Our target is the ECF RNA polymerase sigma factor SigE from Planctomycetia, or possibly one domain of it: MQHRNERSEDEPIDDETVNAGAAGDRDALRSIYEATSDRVFRLMVRMVGPQDADDLTQQTFVRAFTRLAQFSGQSKFQTWLYRLATNEALQHLRREKHRRTKQLIVEPTMLATDHVEQDERIAMLRQALDQLDPELRAIFTLKEESGLSYQQIAQTLDIPEGTVGSRLNRARRELRKLLE

And here is the 65-residue minibinder we start from: MTEDEINELVKKLIMLYLQYIKYGHYYRESYKRDGMSKETKRLLRKVRRIEKEFIVVFDILMANL

The two are predicted to dock like this:
Amino acid sequence: MQHRNERSEDEPIDDETVNAGAAGDRDALRSIYEATSDRVFRLMVRMVGPQDADDLTQQTFVRAFTRLAQFSGQSKFQTWLYRLATNEALQHLRREKHRRTKQLIVEPTMLATDHVEQDERIAMLRQALDQLDPELRAIFTLKEESGLSYQQIAQTLDIPEGTVGSRLNRARRELRKLLE
Amino acid sequence: MTEDEINELVKKLIMLYLQYIKYGHYYRESYKRDGMSKETKRLLRKVRRIEKEFIVVFDILMANL
């Protein structure tokens, strides 16, 4: 009875902690960050890649804490937070798509000072994720990493619930196709 | 291999990728702070272990596409 699996956790930050954070309580804000930052970072890595994920994670929390008083409680806090993170990531990818033609050949394959060479298979998966439609990547990440229900994904992405299943199936097929 | 088995390999591959990135980040921060300390070496071994498992899963997946 003591095992905690963390896949589909339905234990959000409680409402009292969110309300205290909205009122400026610094301990509450720290608790919110500690409880959620790893998941936001993981979403960011899948969405934008490891190079930009730290900066965008930080930007997400700055925006979240700036807007926390505006959180209405109509959705779960984690859904609201993921919506901010996903929107930040998608906006970044739209800007990067415009710039991508200038940066096509830039991809370091090893850690700078440790002599560890990154295996080419890591790069192949990264390239496949980069080529996946960002909105399909978001749905896939929200389902596979965060364990959200279809309704929660729909609320996070502001899309019809009826389309989530088909888009998730398409995302899986496209990723496999890109790896072939 | 069944479709369910392929889907589980895809999920595992992505999880291993995310772990690789996470521990790679911890390794780089530890190296920047302390050089090749005992902790930095431990993190590097973790990164290499994750990478080896990733490669195994990747190769199995590609053989069954």

The site is mostly helical, with hydrophobic patches set among charged side chains. The binder brings two helices to it. The first runs from the target's R172 and R176, past F140 and L125, toward R42 and R46. The second lies against the target's D119, R121, M124 and L179. Every structure and binding effect here is computed, and none is measured. We compare each variant with the best design so far, the incumbent, and every swap is in the binder.

Let's begin with D59->W, on the second helix. Predicted affinity falls sharply. In the incumbent, D59 rests against the target's R121 and forms a salt bridge with it. Tryptophan removes the negative charge and adds a lot of bulk, and either could be the problem. The variant has no reliable modelled pose, so we can't tell which. We keep D59.

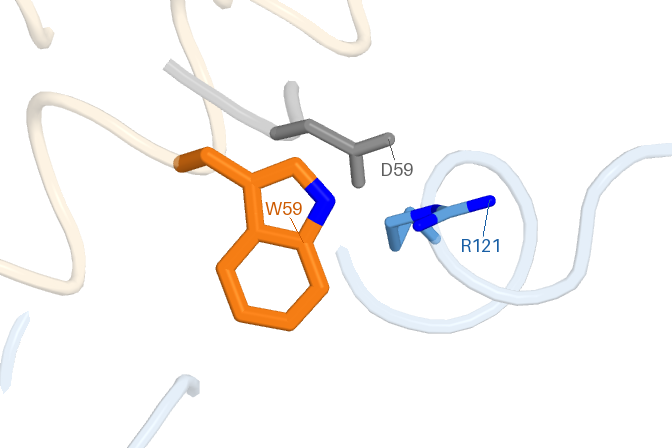
D59->W beside the target's R121, with the old side chain in gray, the new one in orange and target residues in blue. Here and below, any dashes link polar atoms that lie close in one sampled model; some don't hold up in repeat predictions, and the text doesn't count them.

On the first helix, I21->W is predicted to be neutral. Isoleucine only grazes the target's V45, whereas tryptophan settles against V45 and P50, and the binder's L18 picks up the target's E145. The added contact brings no clear advantage, so isoleucine stays.

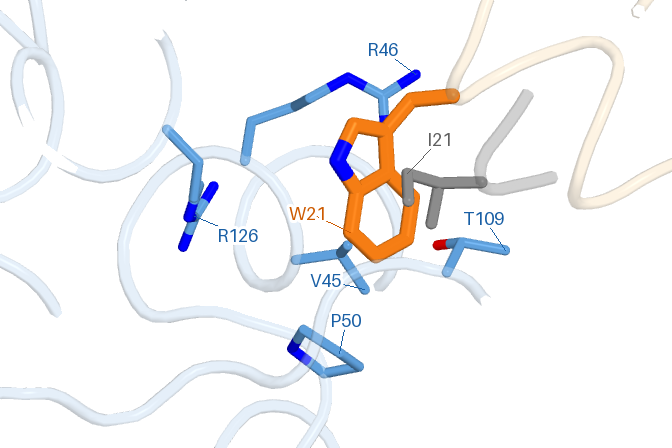
I21->W with the target's V45, R46, P50, T109 and R126.

Now take N7->W, K11->Y, L13->V and Y20->Q together, all on the first helix. This variant is predicted to weaken binding greatly. In the incumbent, N7 and K11 are near the target's R172, while L13 and Y20 lean on its L125 and I122, respectively. Thinning that hydrophobic contact may hurt, as may crowding two aromatic side chains near the arginine. But the variant can't be placed with confidence, and we can't blame any one swap. None is kept.

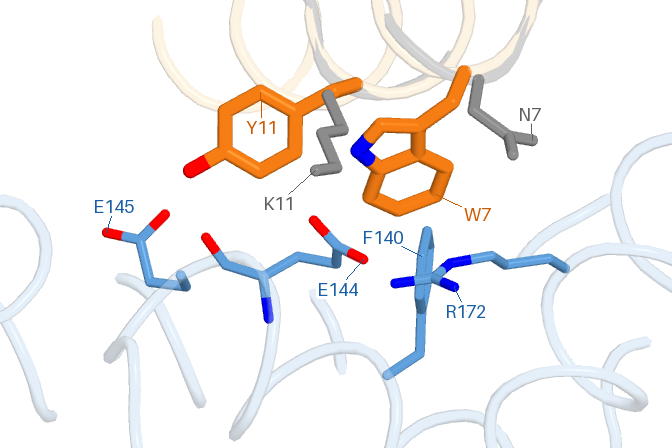
K11->Y and N7->W, with the variant laid onto the incumbent's pose, near the target's F140, E144, E145 and R172.

With E3->P, near the start of the first helix, predicted affinity hardly moves. The salt bridge to the target's R176 goes, as does the contact between the binder's Y27 and the target's L111. Meanwhile the binder's N7 gains a hydrogen bond to R176, which may compensate, and proline is often tolerated in a helix's first turn. The incumbent stands.

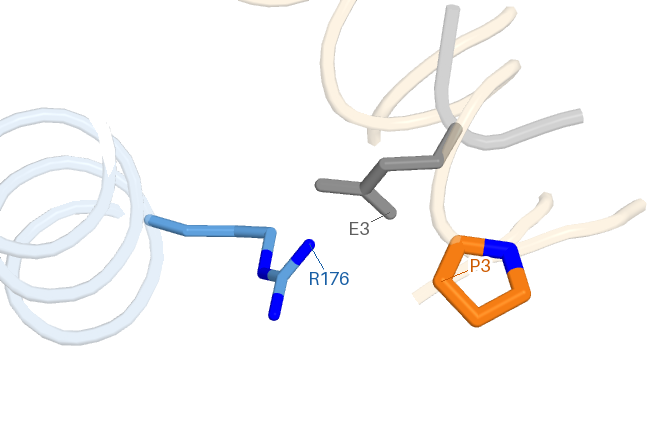
E3->P next to the target's R176.

Back on the second helix, F58->I is predicted to be deleterious. Phenylalanine lies across the target's R121 and M124, while the smaller isoleucine meets L125 instead. The binder shifts, and its E3 and I6 trade the target's R176 for R172. This suggests that the broad ring helps set how the binder sits, and we retain it.

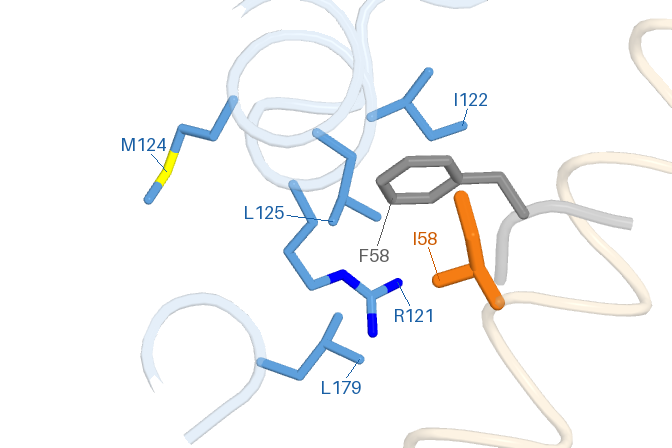
F58->I among the target's R121, I122, M124, L125 and L179.

The next variant combines Y17->A, E51->Q, I55->M and L65->F, and predicted affinity decreases steeply. The binder's Y17 normally nestles among the target's I122, L125, R126 and L129. Its E51 hydrogen-bonds to the backbone of target D119, its I55 touches target D119 and R121, and its terminal L65 meets target L179 and E180. Losing the tyrosine ring is a tempting explanation, but the swaps come together and yield no trustworthy pose. We set them all aside.

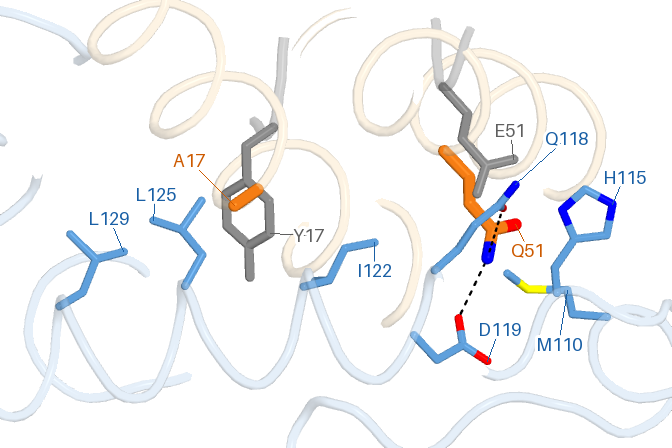
Y17->A and E51->Q with the target's M110, H115, Q118, D119, I122, L125 and L129.

Now L18->F, in the middle of the first helix. Predicted affinity rises sharply. Leucine rests only on the target's R46. Phenylalanine keeps that contact and, in a shifted pose, also reaches L129, F140, T141, E144 and E145. Elsewhere, the binder's H25 gains the target's R42, and its Y27 leaves the target's L111. The larger, flatter side chain probably fills space that leucine leaves open. This variant becomes the incumbent.

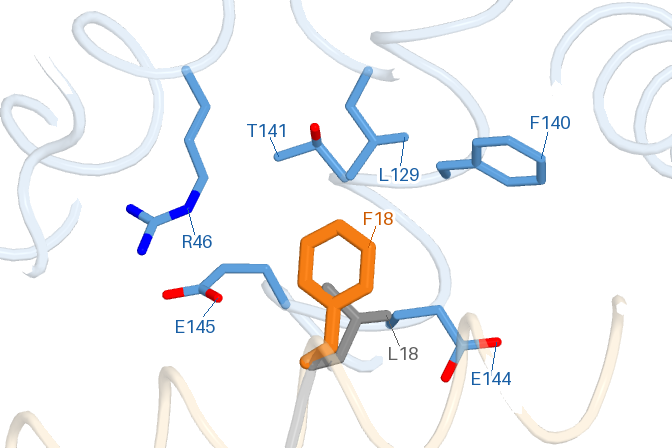
L18->F, with the old binder laid onto the new pose, amid the target's R46, L129, F140, T141, E144 and E145.

One turn along, K22->L leaves predicted affinity about where it is. The lysine has no stable partner in the incumbent, and leucine finds the target's R42 and V45. But the pose moves: the binder's F18 loses the target's F140 and E144, and its H25 loses R42. Gains and losses may cancel, and this variant isn't adopted.

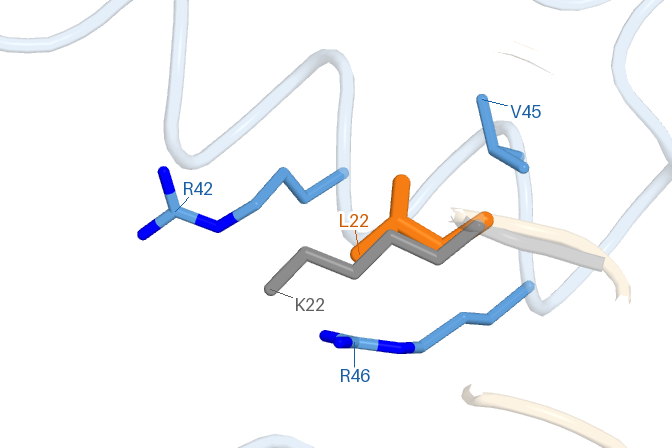
K22->L, with the old binder laid onto the new pose, beside the target's R42, V45 and R46.

Next come E3->D, I14->V, K22->L and Y23->S, together on the first helix. The set is predicted to strengthen binding. D3 preserves the salt bridge to target R176, and V14 holds on to target F140 while giving up L175. L22 again meets target R42 and V45, and position 23 has no lasting contact before or after. As the pose adjusts, the binder's F18 slips off F140 and its H25 off R42. These contacts don't explain the gain, and no single swap can claim it. All four go into the new incumbent.

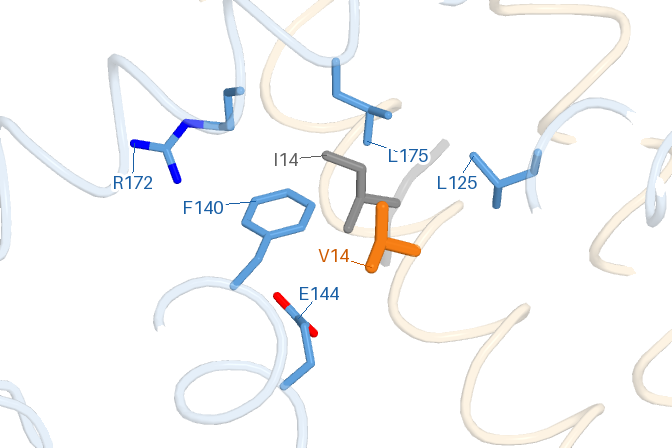
I14->V with the target's L125, F140, E144, R172 and L175.

On the second helix, E51->Y is predicted to be neutral. Glutamate hydrogen-bonds to the backbone of the target's D119. Tyrosine also bonds to that residue and lies against target V116, D119 and I122. However, the binder's I55 and D59 lose their packing against target D119 and R121, respectively, which may offset the gain. We stay with glutamate.

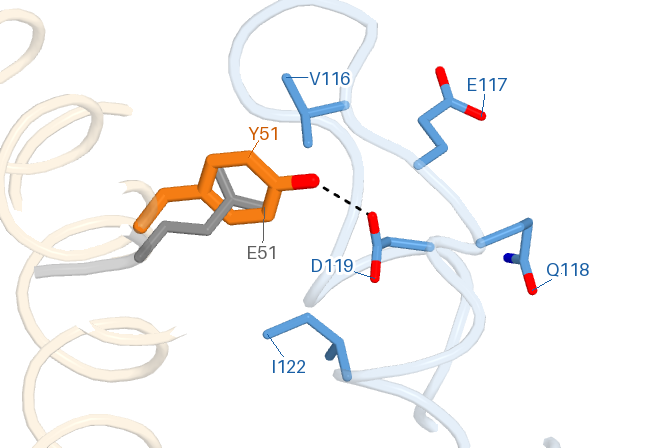
E51->Y alongside the target's V116, E117, Q118, D119 and I122.

Toward the end of that helix, M62->L makes little difference to predicted affinity. Methionine sits against the target's L179, which the shorter leucine scarcely reaches. That contact seems to contribute little, and the incumbent is unchanged.

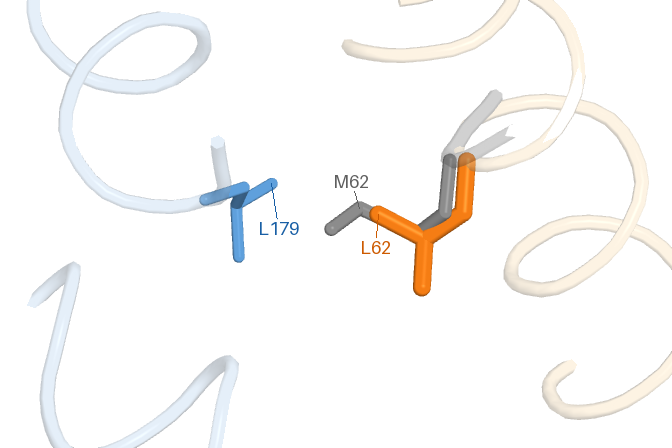
M62->L near the target's L179.

What about D3->V? Predicted affinity holds roughly steady. Valine gives up the salt bridge and only brushes the target's R176. Together with the proline result, this suggests that a negative charge at binder position 3 is dispensable. With nothing gained, D3 stays.

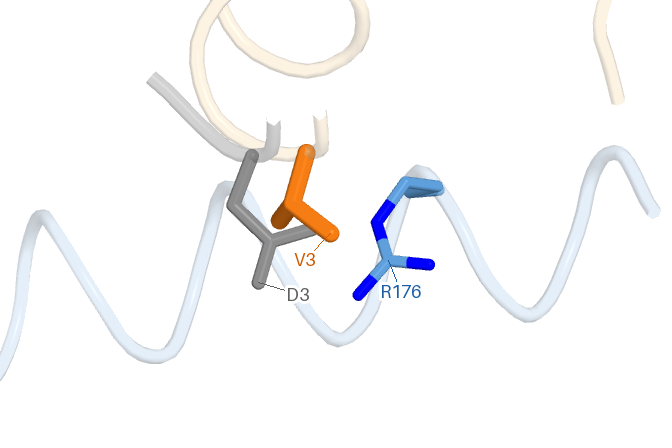
D3->V beside the target's R176.

Returning to position 22, L22->F is predicted to be neutral. The ring keeps leucine's contacts with the target's R42 and V45 and adds R46. Apparently extra bulk earns little at this spot, so we continue with leucine.

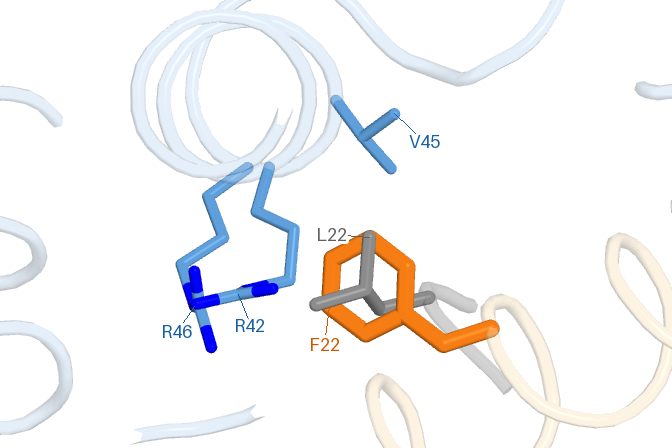
L22->F with the target's R42, V45 and R46.

Now K11->D, on the first helix. Predicted affinity increases. Lysine makes only glancing contact with the target's E144 and R172, and it carries the same charge as that arginine. Aspartate forms salt bridges with the target's K143 and R172, and the binder's F18 regains the target's F140. The likely reason for the gain is that reversing the charge turns positive neighbours into partners. This variant takes over as the incumbent.

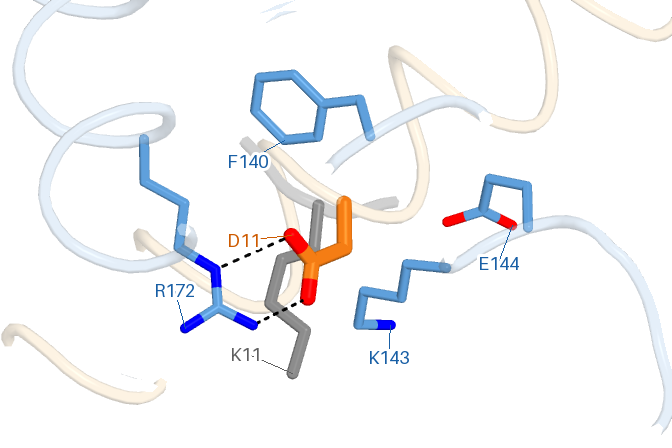
K11->D among the target's F140, K143, E144 and R172.

With I6->K, earlier on the same helix, predicted affinity is essentially unchanged. Isoleucine lies against the target's R176, and so does lysine, despite bringing a positive charge close to it. The binder's Y20 and Y27 also pick up the target's Q118 and V116, respectively. Perhaps the retained and added packing balances the repulsion. We keep I6.

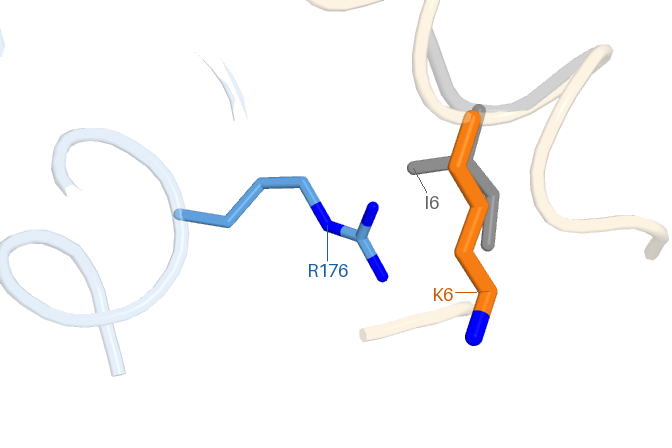
I6->K next to the target's R176.

So the best design carries E3->D, K11->D, I14->V, L18->F, K22->L and Y23->S. Its interface is modelled with confidence, and its predicted affinity is far above that of the start.

Here is its sequence: MTDDEINELVDKLVMLYFQYILSGHYYRESYKRDGMSKETKRLLRKVRRIEKEFIVVFDILMANL

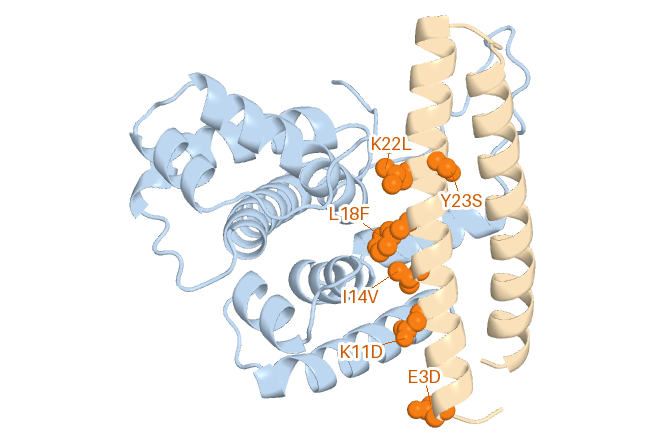
The whole final complex, with the target in pale blue, the binder in pale orange and the side chains that differ from the start as orange spheres.

What, then, does this target want? On the binder's first helix, the predictions favor phenylalanine at 18, reaching between the target's R46 and F140, and aspartate at 11, facing its K143 and R172. On the second helix, they favor an aromatic ring at 58 and an acid at 59, both against the target's R121. The binder's L13, Y17 and Y20 cover the hydrophobic patch around target I122 and L125 and look worth preserving, though that evidence comes only from combined swaps. Likewise, the binder's D3, V14, L22 and S23 are favored only as a set.

The predictions argue against trading the ring at 58 for isoleucine, replacing the acid at 59 with tryptophan, or leaving a positive charge at 11. They are largely indifferent to the single swaps tried at binder positions 3, 6, 21, 22, 51 and 62, even where those add contact. What they favor is a ring where there seems to be room to fill, and negative charge facing the target's R121, K143 and R172.